Designing a minibinder against a Microlunatus HPt domain-containing protein

The target is an HPt domain-containing protein from Microlunatus.

Target sequence: MSETESRSPESGPKEPISRLLATIAGQARRTNQVRIEQLRAALERAGEHGLDRAGWGVAERTAHQLAGSAGTFGFAGVSERARQLEHFFADTAGTTPDPERLTAARVALEEASAQLADDLQLDY

Starting binder sequence: SSRAIRRAIRPVVKEVYRAAKDLEEFIESSDSLDDLAKKELTSLVDAIREQVEYLEPYPSEESIRLLRELEELLIRAIEDWGGDD

Predicted complex (target, then binder):
Amino acid sequence: MSETESRSPESGPKEPISRLLATIAGQARRTNQVRIEQLRAALERAGEHGLDRAGWGVAERTAHQLAGSAGTFGFAGVSERARQLEHFFADTAGTTPDPERLTAARVALEEASAQLADDLQLDY
Amino acid sequence: SSRAIRRAIRPVVKEVYRAAKDLEEFIESSDSLDDLAKKELTSLVDAIREQVEYLEPYPSEESIRLLRELEELLIRAIEDWGGDD
């Protein structure tokens, strides 16, 4: 019937804007948890039998989205590690991963996962 | 409340709307965003526009400060989602 967002019972702007941003950040956090699971699966496949051409592209784009979303919503450490993953998938696409690079990518993923589970930004 | 603050809020509102339009144009032109990412950013733009409409009728130094934070968030989103590719 009426548009509910326009009927705030409180006068003044402070609390609605903080609550809105917190809601959006919470949604982004949940979406980024999904992205982390997708990247974990991609790294497992890359280590076992590789990905097809589409799979490498999807993983690279997923890491790109994770970096963007995490950076925008204040998870700078997650964003930095997502950039590392993006570069790994871009550099490795269509080849057999170097074992040391694959290990470094898995570490970056698990560090991002841990940081996203912790609401505090590491060091920033 | 004061006339000075009512006048001061107008250009800040305009800058937030400009930044929101810039982010929309980024979303439309980007080749690197999938549908989920476009929805995520569009939701942010829409939410910020709603907040501007909520804040504009209540001019205060705090409203102006909050509007500048919203502008900064929109500008940062373009940088973060654009990245270095």

All structures and binding effects here are inferred by computation, and none has been measured.

The first variant puts lysine in place of Leu36, which sits in the binder's second helix and rests against the target's Thr31. The predicted outcome is a much less stable complex, so the starting design remains the baseline. The variant has no reliable binding position. Lysine may suffer because it replaces a nonpolar contact with a positive charge near the target's Arg35.

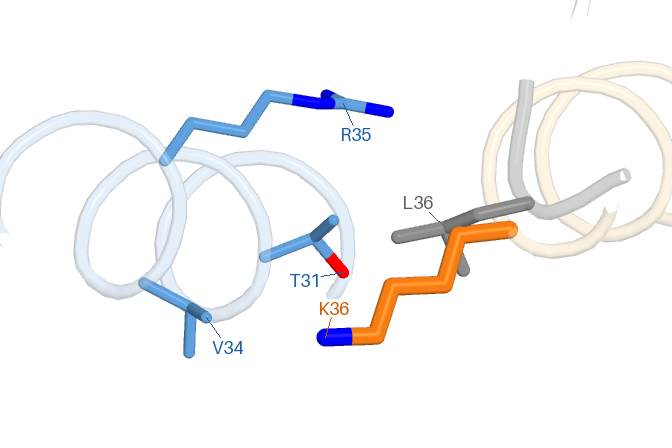
Lysine (orange) in place of Leu36 (gray), with the target's Thr31, Val34 and Arg35 in blue. Each close-up shows one of several predicted models, with close polar atoms joined by dashes; a bond that most other predictions lack is treated as absent in the text.

Next, the same helix receives asparagine in place of Glu50 and phenylalanine in place of Tyr54. Glu50 has no consistent contact, while Tyr54 lies against the target's Pro13 and Pro16. If these changes were made, binding would probably be severely compromised, and neither is kept. No dependable complex emerges. Losing a charge and a hydroxyl group could matter, but the known contacts do not explain so large an effect.

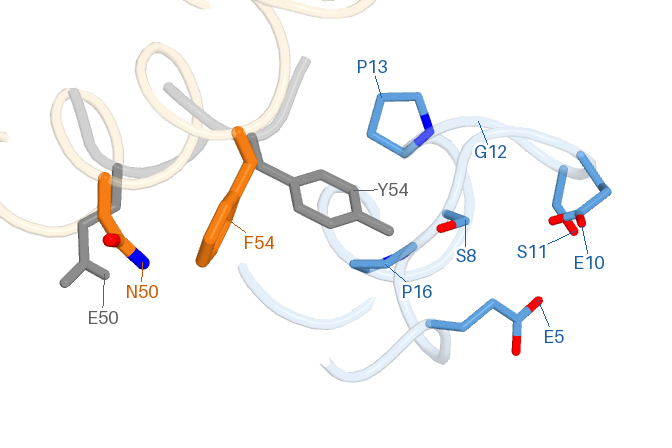
Phenylalanine in place of Tyr54 and asparagine in place of Glu50, with target residues including Pro13 and Pro16.

Now consider isoleucine in place of Leu44, a second-helix residue touching the target's Ile24. This yields a binder predicted to grip far less firmly than the baseline, which stands. Its placement on the target is uncertain. The two side chains are equal in size, but isoleucine branches next to the backbone, which may suit the helix or the local packing less well.

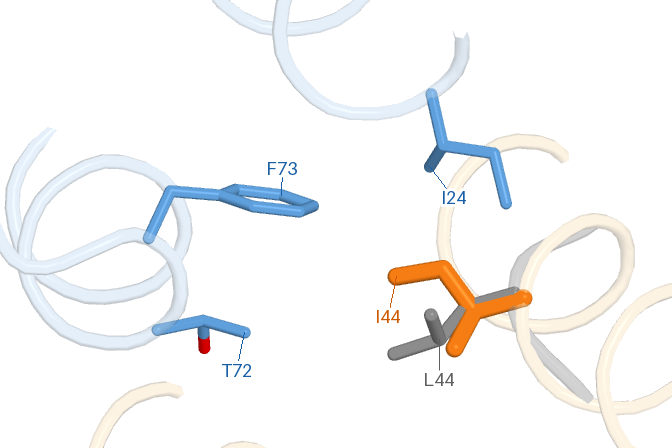
Isoleucine in place of Leu44, with the target's Ile24, Thr72 and Phe73.

In the binder's third helix, we try histidine in place of Asp80 and aspartate in place of Gly83. Asp80 lies over the target's Gly68 and Gly71 and hydrogen bonds to Thr72 and, through its own backbone, to Arg83. The binder's Gly83 only grazes that arginine. The variant's predicted affinity decreases, and it is set aside. His80 keeps the other contacts but loses the bonds to Thr72, against which the binder's Arg76 now packs, while Asp83 brushes the target's His64. The lost bonds are a plausible cause, though the two changes cannot be separated.

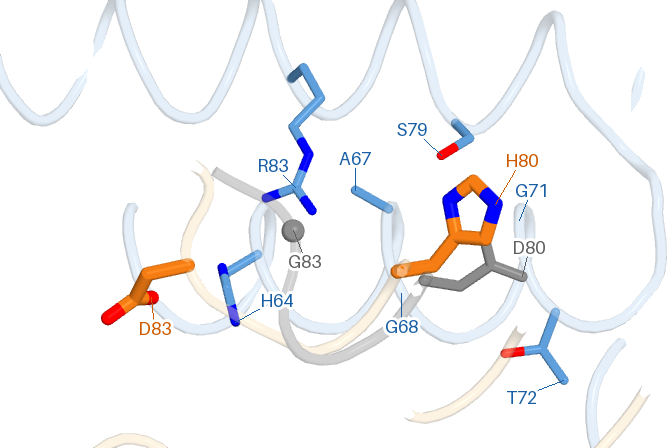
Histidine in place of Asp80 and aspartate in place of Gly83, with target residues including His64, Gly68, Gly71, Thr72 and Arg83.

The next change is arginine in place of Ser32, a binder loop residue that hydrogen bonds to the target's His64 and, by its backbone, to Gln65. In the model this strengthens binding, and the variant becomes the baseline. Arg32 keeps the backbone bond, lies against His64 and forms a salt bridge with the target's Glu86. Its long, positive side chain probably helps by reaching a negative charge that serine cannot.

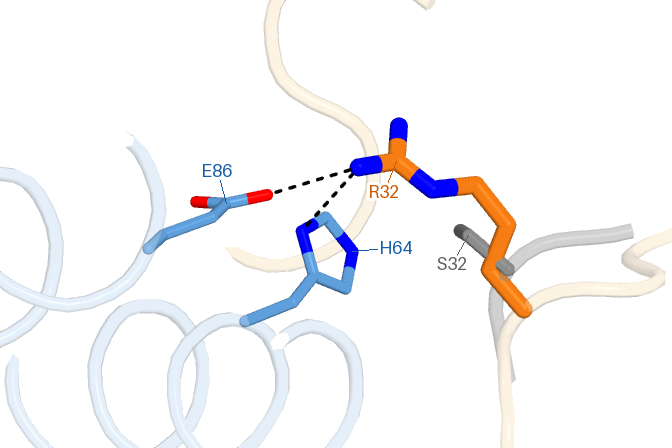
Arginine in place of Ser32, with the target's His64 and Glu86.

We turn to glycine in place of Ala37, which contacts the target's Gln65 from the second helix. The computed outcome is a more stable complex, so Gly37 joins Arg32 in the baseline. Glycine scarcely meets the target's Arg35 and Gln65, but the binder's Leu33 now packs against Gln65 and its Asp34 hydrogen bonds to it. Arg32 gives up its bond to Gln65, and the binder's Tyr54 and Leu55 lose contact with the target's Pro16 and Pro13, respectively. Removing a methyl group may let the neighboring loop settle better around Gln65.

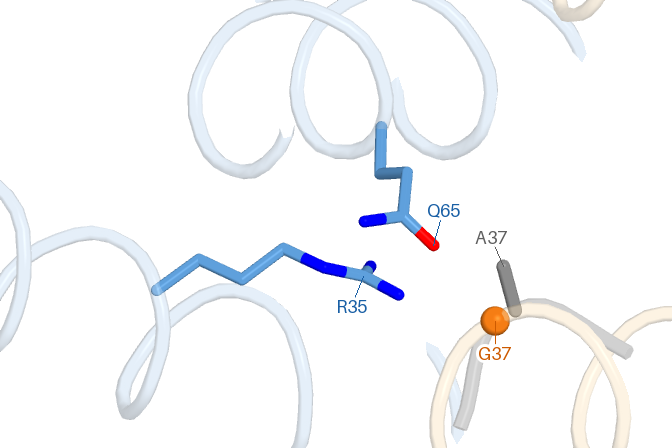
Glycine in place of Ala37, with the target's Arg35 and Gln65.

Another second-helix variant has glutamine in place of Glu40 and tryptophan in place of Gln51. Glu40 forms a salt bridge with the target's Arg35, hydrogen bonds to Ser69 and touches Ala28, while Gln51 rests on Ile17 and Leu20. With these changes, binding would probably be greatly impaired, so the baseline holds. Gln40 hydrogen bonds to Arg35 and Ser69 and touches Thr31, but cannot form a salt bridge. Trp51 adds the target's Pro16 to its contacts, while the binder's Ala47 leaves Leu20. Lost charge, added bulk or both may be responsible.

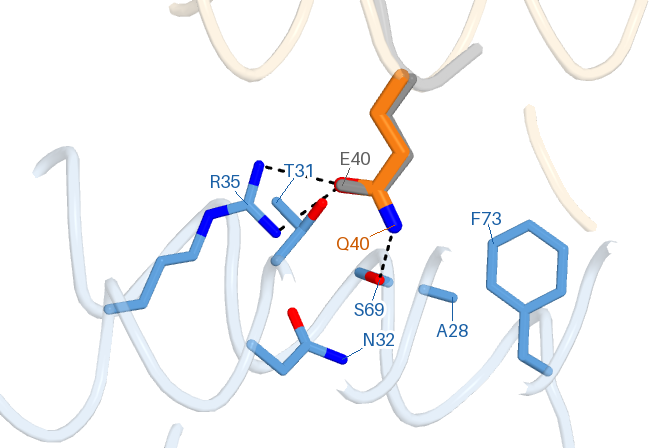
Glutamine in place of Glu40, with target residues including Ala28, Thr31, Arg35 and Ser69.

Take proline in place of Ala47, which faces the target's Leu20 and Ile24 from the second helix. The resulting binder is expected to hold on about as firmly as the baseline, and alanine stays. Pro47 makes the same contacts, and the binder's Leu55 regains the target's Pro13. Proline often distorts helices, but here its compact nonpolar ring seems to do alanine's job.

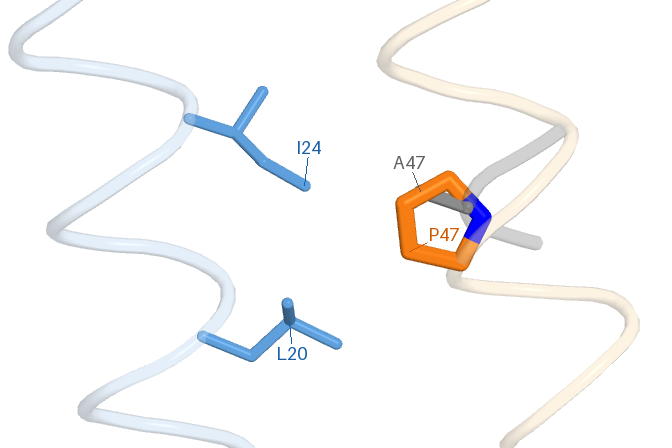
Proline in place of Ala47, with the target's Leu20 and Ile24.

The following variant combines alanine in place of Arg32 with glutamate in place of Leu44. In the current baseline, Arg32 pairs with the target's Glu60 and Glu86 and touches His64, while Leu44 lightly meets Ile24 and Thr72. Predicted affinity falls sharply, and both changes are dropped. The model finds no convincing arrangement. Alanine cannot make salt bridges, and glutamate brings charge to a largely nonpolar patch, so either could contribute.

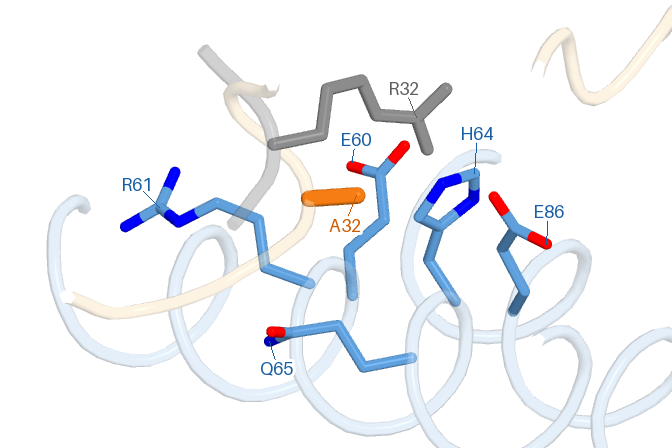
Alanine in place of Arg32, overlaid on the baseline's pose, with target residues including Glu60, His64 and Glu86.

In the third helix comes asparagine in place of Glu62, which makes only glancing contact with the target's Lys14. This leaves modelled binding essentially as it is, and the baseline is retained. Asn62 has no lasting contact, and the binder's Ala47 slips off the target's Ile24. The glutamate's charge apparently contributes little here.

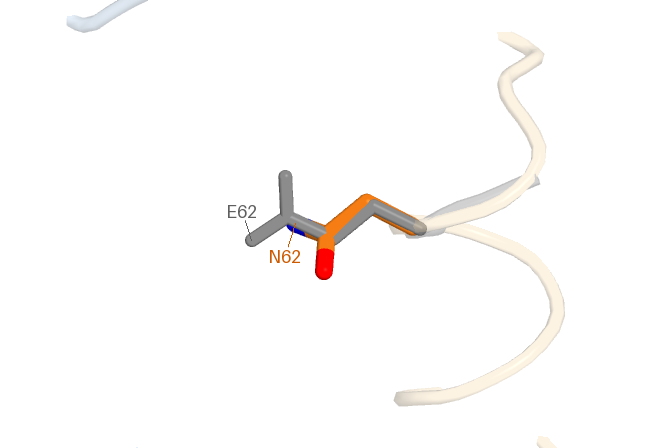
Asparagine in place of Glu62, with the earlier binder overlaid on the new pose and no target residue near enough to show.

Now we put lysine in place of Glu40, the partner of the target's Arg35 and Ser69, and isoleucine in place of Gln51, which lies on Ile17 and Leu20. The predicted result is a strongly destabilized complex, and neither change is carried forward. No trustworthy pose is found. Repulsion between Lys40 and the target's Arg35 is a likely reason, although Ile51 may share the blame.

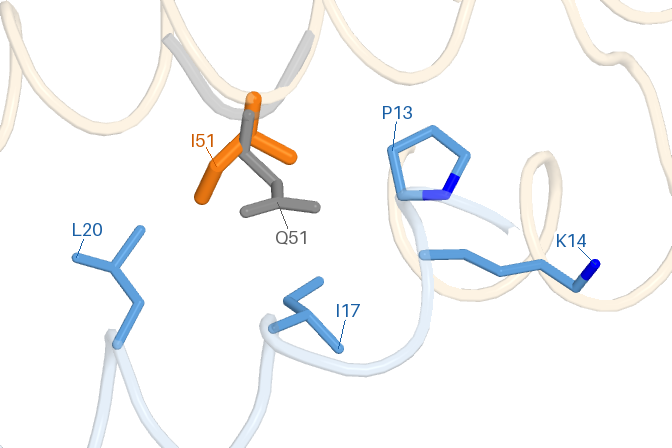
Isoleucine in place of Gln51, overlaid on the baseline's pose, with the target's Pro13, Lys14, Ile17 and Leu20.

Another pairing is valine in place of Leu44, which skims the target's Ile24 and Thr72, and valine in place of Leu66, which meets Ile17 from the third helix. If both were introduced, binding would probably suffer, so the leucines stay. Val44 is in faint contact with the target's Ile24 and Phe73, and Val66 still reaches Ile17. Valine branches early, as isoleucine does, which could again count against it at position 44, but shortening residue 66 may also matter.

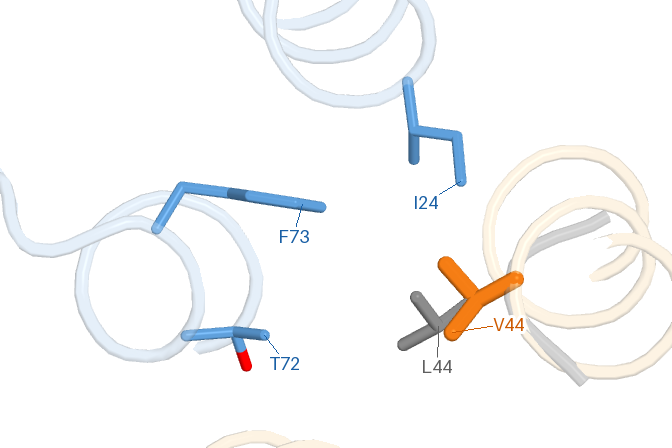
Valine in place of Leu44, with the target's Ile24, Thr72 and Phe73.

A single change, threonine in place of Glu40, alters the residue that meets the target's Ala28, Arg35 and Ser69. It gives a binder with a weaker predicted grip, and the baseline stands. Thr40 touches only the target's Phe73. The binder's loop also rearranges at Gln65, with Leu33 losing contact and Asp34 losing its hydrogen bonds while Arg32 recovers its backbone bond. Because this change comes alone, it shows that Glu40 matters in the model, probably for its reach and negative charge.

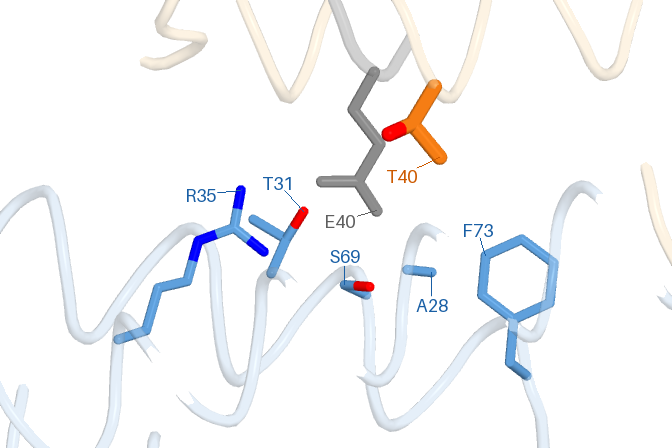
Threonine in place of Glu40, with target residues including Arg35, Ser69 and Phe73.

Next is valine in place of Tyr54, which now touches just the target's Pro13. Computed affinity is roughly maintained, and tyrosine remains in the baseline. Val54 makes no regular contact, so the aromatic ring seems dispensable in this design. That cautions against blaming phenylalanine alone for the earlier result at positions 50 and 54.

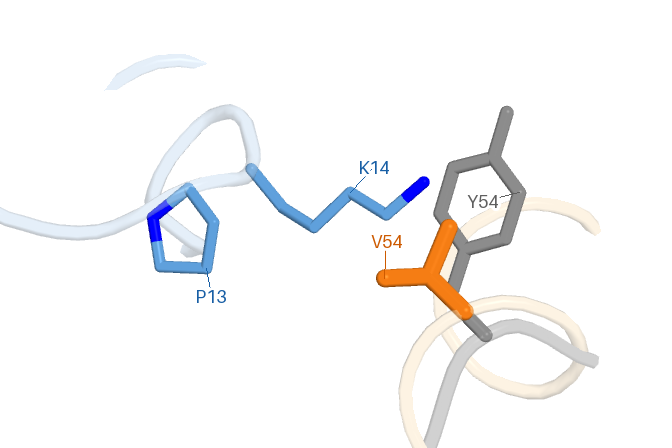
Valine in place of Tyr54, with the target's Pro13 and Lys14.

Consider isoleucine in place of Leu66, the third-helix neighbor of the target's Ile17. Predicted binding stays about where it was, and the change is not adopted. Ile66 keeps that contact, and the binder's Leu55 picks up the target's Pro13. The swap that was costly at position 44 is tolerated here, perhaps because this site asks for nonpolar bulk more than an exact shape.

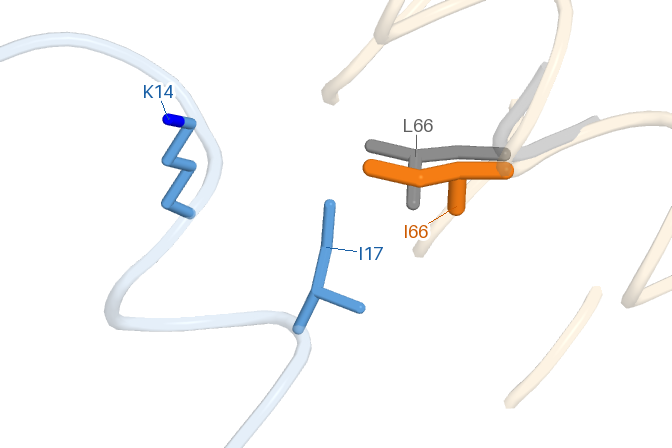
Isoleucine in place of Leu66, with the target's Lys14 and Ile17.

We then try methionine in place of Glu40, still paired with the target's Arg35 and Ser69, and aspartate in place of Ala77, a third-helix residue just within reach of Thr72. The computed outcome is a far less stable complex, leaving the baseline as before. The binder's position cannot be assigned with confidence. Methionine offers length without charge, so the missing salt bridge probably contributes, and Asp77 may add a penalty of its own.

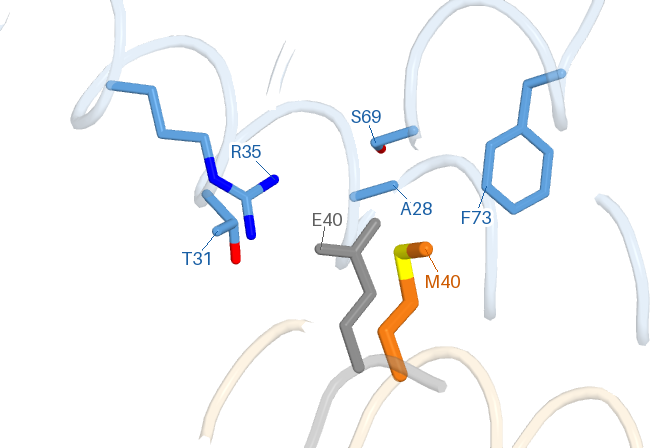
Methionine in place of Glu40, with target residues including Ala28, Arg35 and Ser69.

Now take glycine in place of Gln51, which lies on the target's Ile17 and Leu20, and arginine in place of Tyr58, a binder loop residue touching Pro13. With both changes, binding would probably improve, and this variant becomes the baseline. Gly51 hardly reaches its old partners, and Arg58 has no persistent contact. However, the binder's Tyr54 regains the target's Pro16, and its Glu62 and Leu66 now meet Pro13. Less bulk may let this end of the binder seat more closely, but neither change can be credited alone.

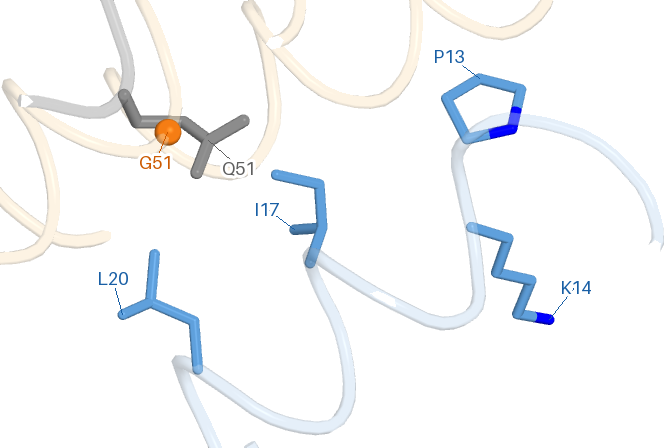
Glycine in place of Gln51, with the target's Pro13, Lys14, Ile17 and Leu20.

This last variant is the best overall. It carries Arg32, Gly37, Gly51 and Arg58, has a confidently modelled interface and is predicted to bind far better than the starting design.

Final binder sequence: SSRAIRRAIRPVVKEVYRAAKDLEEFIESSDRLDDLGKKELTSLVDAIREGVEYLEPRPSEESIRLLRELEELLIRAIEDWGGDD

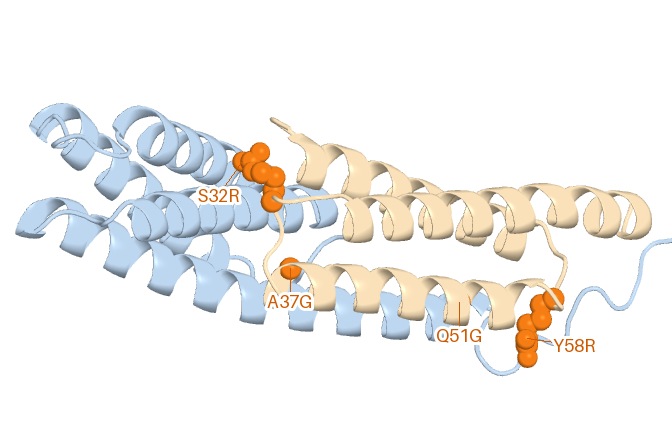
The final complex, with the target in pale blue, the binder in pale orange and side chains that differ from the start as orange spheres.

The predictions favor a binder that complements the target's charges, with arginine at position 32 for the target's Glu60 and Glu86, and glutamate at position 40 for its Arg35 and Ser69. Glycine at position 37 appears to help the binder's Leu33 and Asp34 engage the target's Gln65. In the third helix, Asp80 and Trp81 cover the target's Gly68 and hydrogen bond to Thr72, with Arg76 bonding there too, although Trp81 and Arg76 are never varied.

The rest of the interface is largely nonpolar. Leucine is favored at position 36 against the target's Thr31 and at position 44 against Ile24. A compact side chain suits position 47, opposite Leu20 and Ile24, and leucine or isoleucine suits position 66, beside Ile17. Near the target's Pro13, Gly51 and Arg58 are favored as a pair, while positions 54 and 62 each tolerate a smaller residue in the baseline where that is tried.

The predictions argue against lysine at position 36, early-branching or charged side chains at position 44, and giving up the negative charge at position 40. Histidine at position 80 and bulky residues at position 51 are also suspect, though both are seen only alongside other changes.